Engineer: The target is a bulb-type lectin domain-containing protein from Clupeocephala.

Target sequence: MSKNYLSKNDELRKGDYLMSNNGNFKAIFQEDGNFVLYGWSPLWASDTCGSDAVRVCMQADCNLVMYNGQSEARWHSNSAKGACNMCRLTLTNDGKLLVDKESEKIWNSDESEGRK

Starting minibinder: MTFEELMKLSEEVAEMMRKLGEGDYENVDIKEAKRKIELTIENAKKFMKKGKKYLHKATLAFYAAEFHLELLR

Here is the predicted structure of the unmutated complex.
């Protein structure tokens, strides 16, 4: 069973994905550079199709950031919180991507498309 | 298949899958859904190779259909 979360300092590479625990939602970093949440249809996207991004990182500052091979940012959730934190990215059973810090919701896909 | 027909097919599959997700199994023919999903996958791949004009939408259709096939296994 694929995991539904990405811990701080972990990353998704192209082809990697999160799956909700109920199996009904999938968030995948696609070969075209887009990061997309699927249910019955595409529900949310970073809109980074065609970018040179190679990894999506859940950072310790609680920012979710796409980087290319030269570690240049191509997209981010704009959710940075200064110093080191215990944040994670979770794909919920109701089809949302959520960045949270110890129960505090920092960012979610329903309210934001992120920033390039 | 034309690109417009692919987009319509992808929308039809999404509606069938939405009904299944809501528990409305009586109004969705699973065998027909699988057939349409497989057709979507094959045709989306062709349009992904035709150039940037189609790449974004064809790639979305492809990955959605791949996931729908996983859901119906």
């Amino acid at each position: 069973m694929s995991k539904n979360y990405l811990s701080k300092n972990d990353e998704l590479r192209k082809g990697d994905y999160l799956m909700s625990n109920n199996g009904n939602f999938k968030a995948i970093f696609q070969e075209d550079g887009n990061f997309v949440l699927y249910g019955w249809s595409p529900l949310w996207a970073s809109d980074t199709c065609g970018s040179d991004a190679v990894r999506v990182c859940m950072q310790a500052d609680c920012n979710l950031v796409m980087y290319n091979g030269q570690s240049e940012a191509r997209w981010h959730s704009n959710s940075a919180k200064g110093a080191c934190n215990m944040c994670r990215l979770t794909l919920t059973n109701d089809g949302k991507l959520l960045v949270d810090k110890e129960s505090e919701k920092i960012w979610n896909s329903d309210e934001s498309e992120g920033r390039k | 298949m034309t690109f417009e027909e692919l987009m319509k097919l992808s929308e039809e599959v999404a509606e069938m899958m939405r009904k299944l997700g809501e528990g409305d199994y009586e109004n969705v023919d699973i065998k027909e859904a699988k057939r349409k999903i497989e057709l979507t996958i094959e045709n989306a791949k062709k349009f992904m190779k035709k150039g940037k004009k189609y790449l974004h939408k064809a790639t979305l259709a492809f990955y959605a259909a791949e996931f729908h096939l996983e859901l119906l296994r």

Analyst: None of these binders has been made or assayed, so all structures and effects on binding are predictions.

Engineer: Binder Leu71, on helix 3, only brushes target Gly23 and Asn24. What does Leu71Asn do?

Analyst: Predicted binding is weaker than for the starting design, and the variant has no reliable bound pose. Such light contacts hardly explain that, though asparagine may support the helix less well.

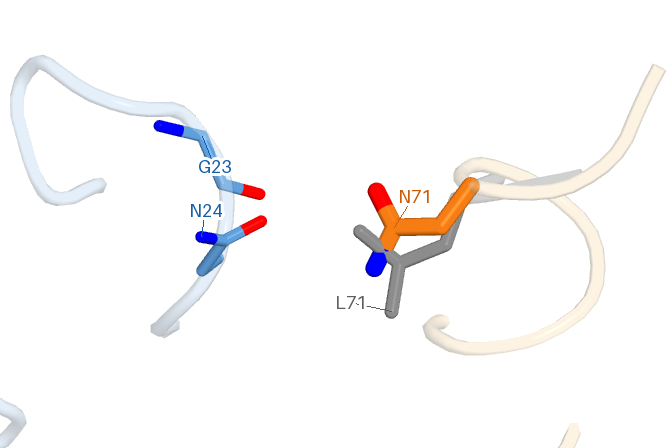
Leu71Asn, with the old side chain in gray, the new one in orange, and target Gly23 and Asn24 in blue. Throughout, dashed lines are the polar contacts of just the one model drawn; the text goes by what most predictions agree on, which may be fewer bonds.

Engineer: Binder Phe67, on the same helix, nestles among target Met19, Asn24, Phe25, Lys26, Tyr38 and Gly39. What about Phe67Leu?

Analyst: Predicted affinity falls sharply, and no dependable pose emerges. Leucine is hydrophobic too, but probably cannot cover the surface that the flat ring does.

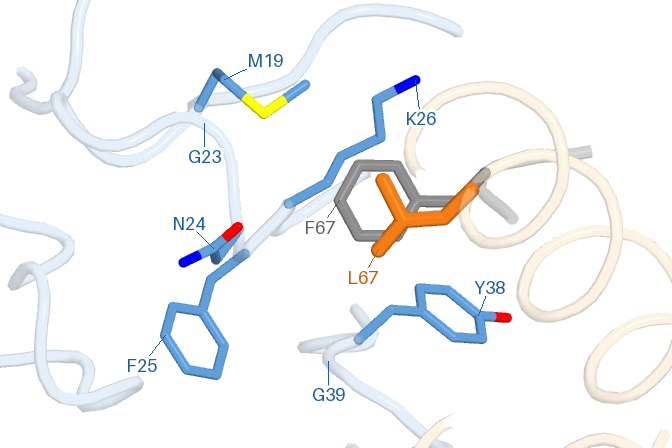
Phe67Leu among target Met19, Phe25, Lys26 and Tyr38.

Engineer: Binder Glu70 forms a salt bridge with target Lys26. How does Glu70Asn fare?

Analyst: It scores far below the starting design, and its placement is uncertain. A shorter, neutral side chain cannot make that charge pair, which likely accounts for the loss.

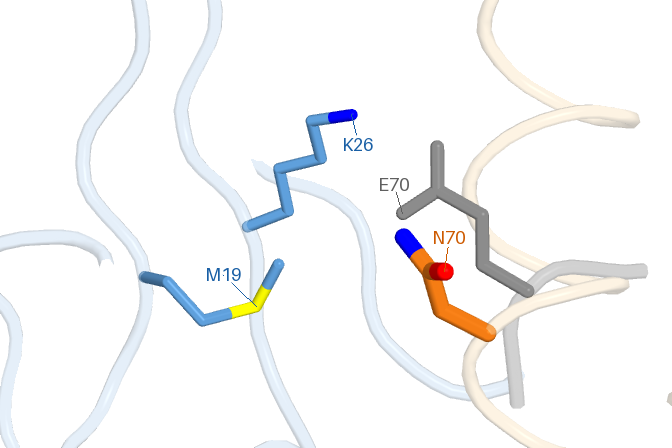
Glu70Asn beside target Met19 and Lys26.

Engineer: Binder Gly21, on helix 1, has no consistent contact with the target. What happens with Gly21Asn?

Analyst: Predicted affinity rises, making this the best design so far. The asparagine rests against target Trp40, presumably adding packing that glycine, with no side chain, cannot offer.

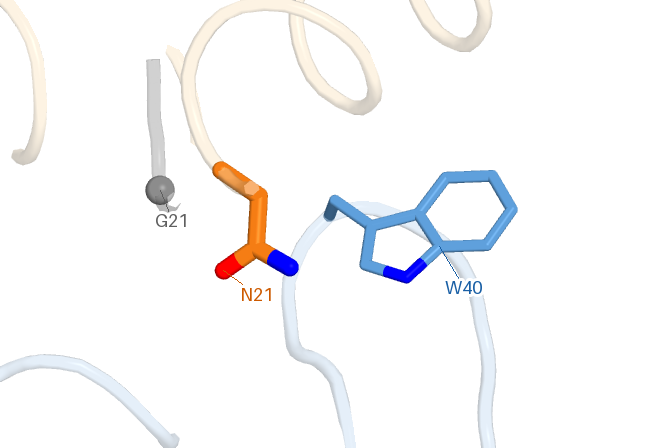
Gly21Asn beside target Trp40.

Engineer: With Asn21 carried forward, what does Phe67Ile do where the binder's ring meets target Phe25, Tyr38 and their neighbors?

Analyst: Predicted binding is much weaker, with no trustworthy pose. A smaller, branched side chain seems a poor substitute for the ring.

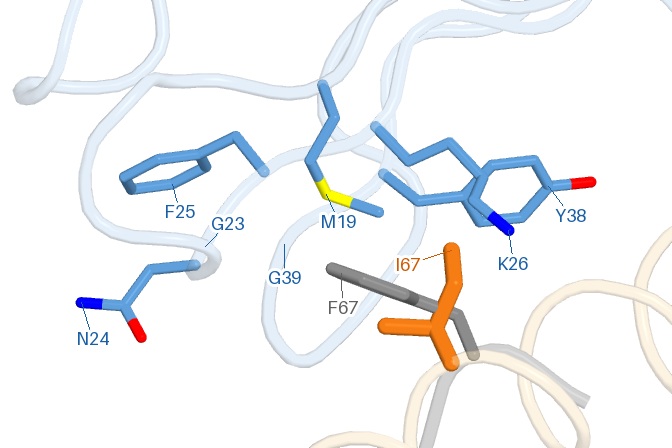
Phe67Ile among target Met19, Phe25, Lys26 and Tyr38.

Engineer: And Phe67Tyr, which adds a hydroxyl to the ring in that same pocket?

Analyst: Predicted affinity decreases greatly, and the pose is again uncertain. The pocket may have no room or hydrogen-bond partner for the hydroxyl, so being aromatic appears insufficient.

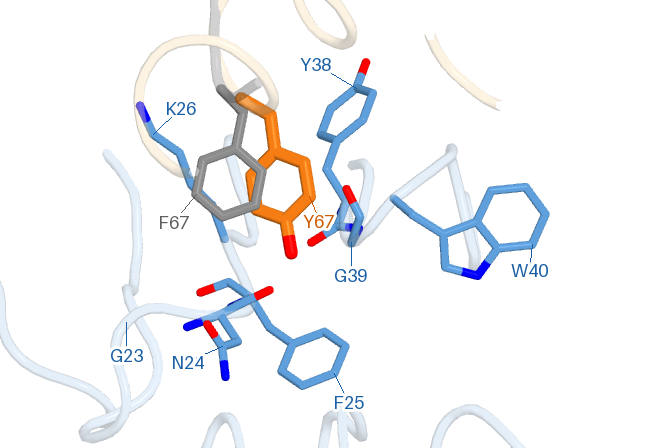
Phe67Tyr, laid onto the earlier design's pose, near target Phe25, Lys26, Tyr38 and Trp40.

Engineer: Binder Asn21 touches target Trp40, Glu70 pairs with target Lys26, and Leu71 grazes target Gly23 and Asn24. What about Asn21Arg/Glu70Ser/Leu71Ala?

Analyst: It scores far below the best design so far. The arginine lies against target Asn24 and hydrogen-bonds to its backbone, while the serine and alanine make no lasting contact. Binder Leu60 gains target Pro42, but binder Met17 loses target Trp40. Losing the salt bridge and some tryptophan packing plausibly hurts, though the mutations' effects cannot be separated.

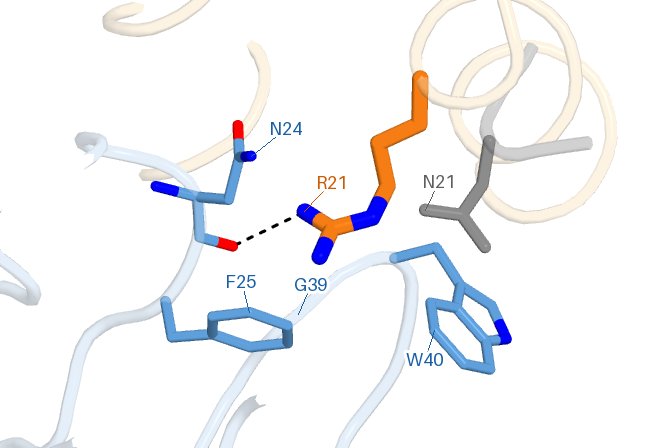
Asn21Arg with target Asn24, Phe25, Gly39 and Trp40.

Engineer: Binder Arg18, Leu60 and Ala64 lie against target Trp40, Val36 and Tyr38, respectively. How does Arg18Lys/Leu60Pro/Ala64Gly do?

Analyst: Predicted binding is greatly reduced. The lysine still meets target Trp40, but the proline only skims target Tyr38 and Pro42, and the glycine scarcely reaches that tyrosine. Binder His56 also loses target Cys49. Proline and glycine both tend to destabilize helices, so helix 3 may suffer, although no mutation is isolated here.

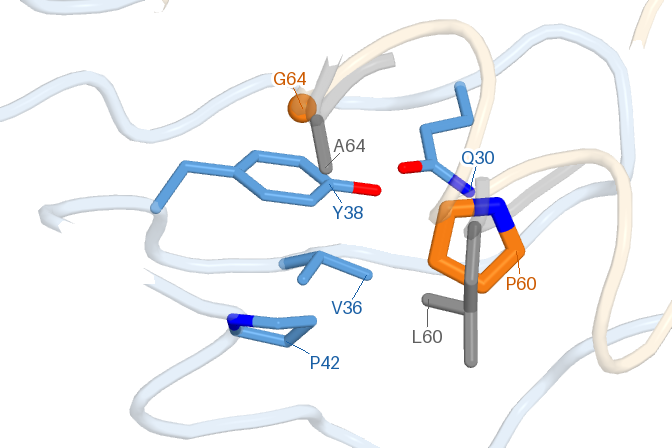
Leu60Pro/Ala64Gly facing target Gln30, Val36, Tyr38 and Pro42.

Engineer: What does Phe67Leu do in the pocket around target Phe25 and Tyr38 now that the binder carries Asn21?

Analyst: Predicted affinity falls steeply. Leucine keeps target Lys26, Tyr38 and Gly39 but misses Met19, Asn24 and Phe25. Binder Leu60 gains packing, yet the salt bridge disappears, as do binder Thr59's contact with target Asp32 and binder Tyr63's hydrogen bond to the target's Glu31 backbone. The ring may help seat the whole helix.

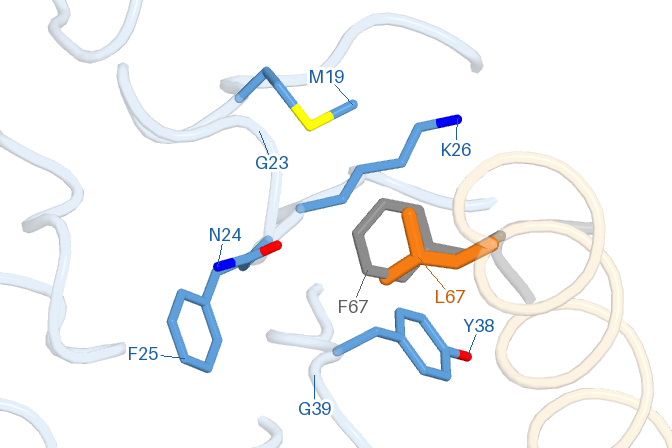
Phe67Leu with target Met19, Asn24, Phe25, Lys26 and Tyr38.

Engineer: Binder Arg18 leans on target Trp40. What about Arg18Ile?

Analyst: Predicted affinity decreases. Isoleucine touches the same tryptophan, so the contacts do not explain the difference.

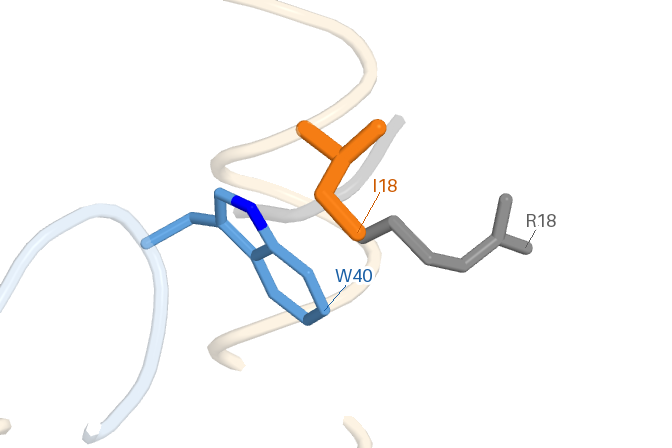
Arg18Ile beside target Trp40.

Engineer: Binder His68 sits against target Trp40 and hydrogen-bonds to its backbone. What comes of His68Asn?

Analyst: Predicted binding is stronger, and this becomes the best design so far. The asparagine only grazes target Gly39 and Trp40, while binder Leu55 gains contact with target Cys49. The helix may settle differently, but the local contacts do not account for the gain.

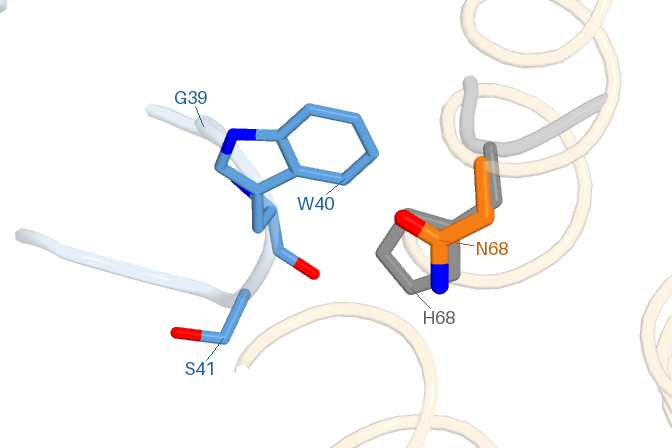
His68Asn near target Gly39, Trp40 and Ser41.

Engineer: Keeping Asn68, consider Tyr63Glu/Phe67Tyr/Leu71Tyr. Binder Tyr63 lies on target Ile28, Gln30 and Tyr38 and bonds to the Glu31 backbone. Binder Phe67 fills its pocket, and Leu71 brushes target Gly23, Asn24, Gly39 and Trp40.

Analyst: Predicted binding is far weaker, and the pose shifts. The glutamate hardly reaches target Gln30 and Tyr38, and both new tyrosines lie on target Trp40. Helix 1 gains contacts, but binder Leu55 and His56 lose theirs. Changing two central aromatic residues probably unseats helix 3, though no single mutation can be blamed.

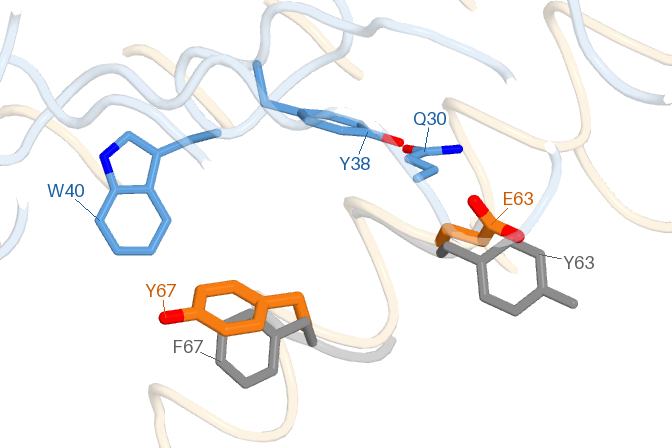
Tyr63Glu/Phe67Tyr with target Gln30, Tyr38 and Trp40, the old binder laid onto the new pose.

Engineer: In the Asn68 binder, Phe67 still spans the pocket from target Met19 to Tyr38. How does Phe67Leu compare here?

Analyst: It scores far below the best design so far. Leucine holds only target Phe25, Tyr38 and Gly39. Binder Leu60 and Ala64 gain contacts, but binder Leu55 and Thr59 come away from target Asp32, and the former from Cys49 too. Again, the pocket seems underfilled.

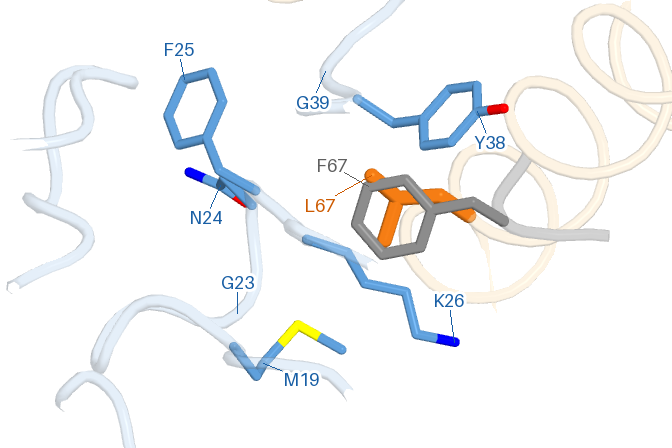
Phe67Leu near target Met19, Phe25, Tyr38 and Gly39.

Engineer: Binder Leu60 rests on target Val36. What does Leu60Trp do?

Analyst: Predicted affinity falls a long way. The tryptophan meets target Pro42 instead, suggesting that it is too bulky for the leucine's place. Binder Asn68 gains packing and a backbone hydrogen bond with target Trp40, evidently without compensating.

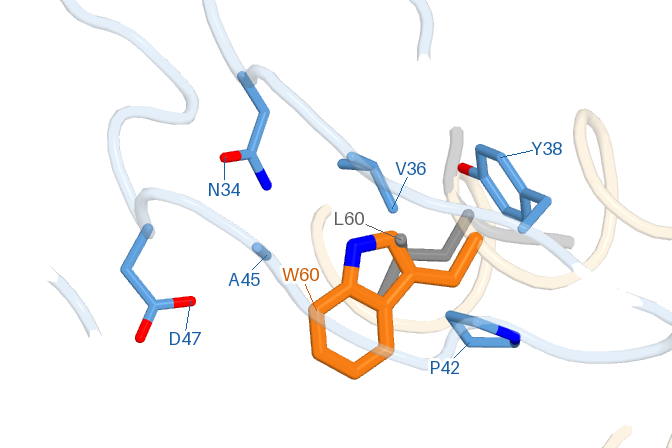
Leu60Trp among target Asn34, Val36, Tyr38 and Pro42.

Engineer: And Leu55Tyr, where the binder's leucine touches target Asp32 and Cys49?

Analyst: Predicted binding is sharply reduced. Tyrosine keeps the same partners, so the contacts leave the loss unexplained.

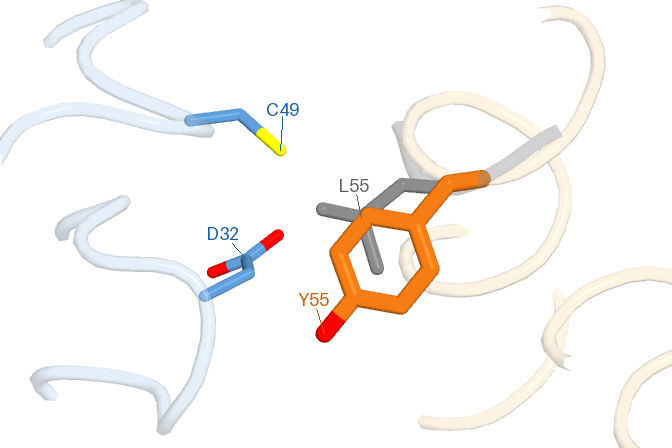
Leu55Tyr beside target Asp32 and Cys49.

Engineer: Binder Ile30, on helix 2, has no regular target contact, while His56 touches target Cys49 and Thr59 touches target Asp32. What about Ile30Pro/His56Lys/Thr59Ser?

Analyst: Predicted affinity increases greatly, giving a new best design so far. The lysine keeps target Cys49 and adds a salt bridge to target Asp47, the serine hydrogen-bonds to target Asp32, and the proline makes no steady contact. Binder Ala14 now meets target Trp40, binder Asn68 bonds to that residue's backbone, and binder Leu60 reaches target Pro42. Polar partners for the two aspartates are a likely reason, but the credit belongs to the mutations as a set.

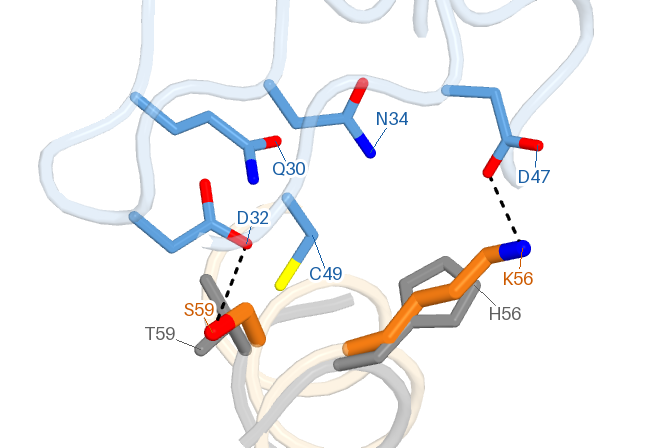
His56Lys/Thr59Ser facing target Asp32, Asp47 and Cys49.

Engineer: With those carried forward, binder Phe67 retains its pocket contacts. What does Phe67Leu do now?

Analyst: Predicted binding is much weaker, and no reliable pose is found. The added polar contacts apparently cannot make up for the ring.

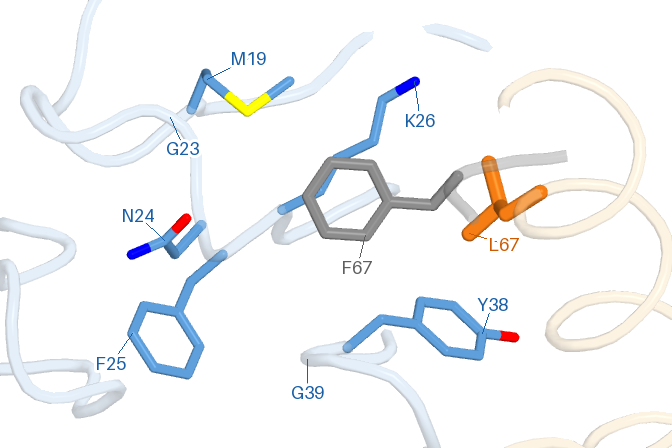
Phe67Leu beside target Met19, Phe25, Lys26 and Tyr38.

Engineer: And Phe67Thr, in that same pocket?

Analyst: It scores far below the best design so far, with no convincing placement. Small and partly polar, threonine probably leaves much of the pocket empty.

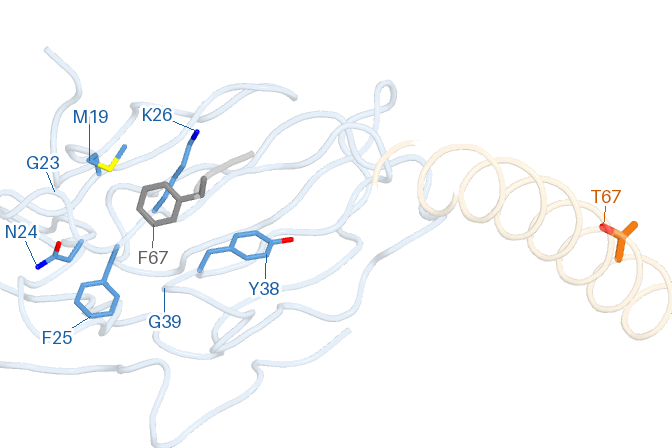
Phe67Thr, laid onto the earlier design's pose, among target Met19, Phe25, Lys26 and Tyr38.

Engineer: Which design is best overall?

Analyst: The one carrying Gly21Asn/Ile30Pro/His56Lys/Thr59Ser/His68Asn. It scores far above the start, and its interface is predicted with confidence.

Final sequence: MTFEELMKLSEEVAEMMRKLNEGDYENVDPKEAKRKIELTIENAKKFMKKGKKYLKKASLAFYAAEFNLELLR

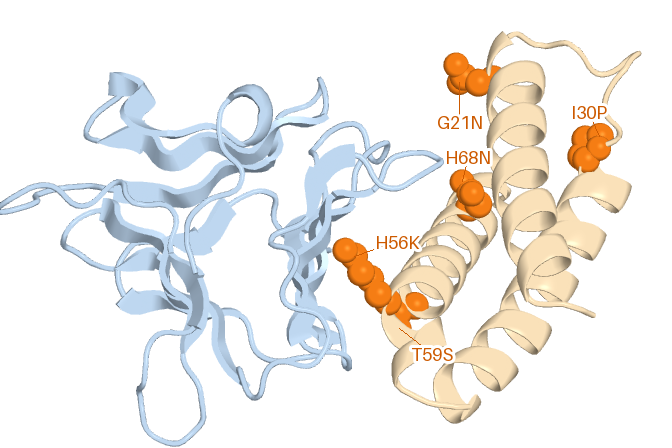
The final complex, with the target in pale blue, the binder in pale orange, and side chains that differ from the start as orange spheres.

Engineer: So what does this target want from a binder?

Analyst: The predictions favor a helix 3 built around phenylalanine at binder position 67, in the pocket lined by target Met19, Phe25, Lys26 and Tyr38. Binder Tyr63, Ala64 and Leu60 extend that packing across target Ile28, Tyr38 and Val36, although the first two are only ever changed alongside other residues.

Around this core, they favor complementary polar groups: glutamate at binder position 70 for target Lys26 and, as a set with Pro30, lysine at 56 and serine at 59 for target Asp47 and Asp32. Target Trp40 is best served by binder Arg18, Asn21 and Asn68, with Ala14 and Met17 also resting against it.

They disfavor leucine, isoleucine, threonine or even tyrosine at binder position 67, bulky aromatics in place of Leu55 or Leu60, asparagine at 70 or 71, and probably proline or glycine in the middle of helix 3.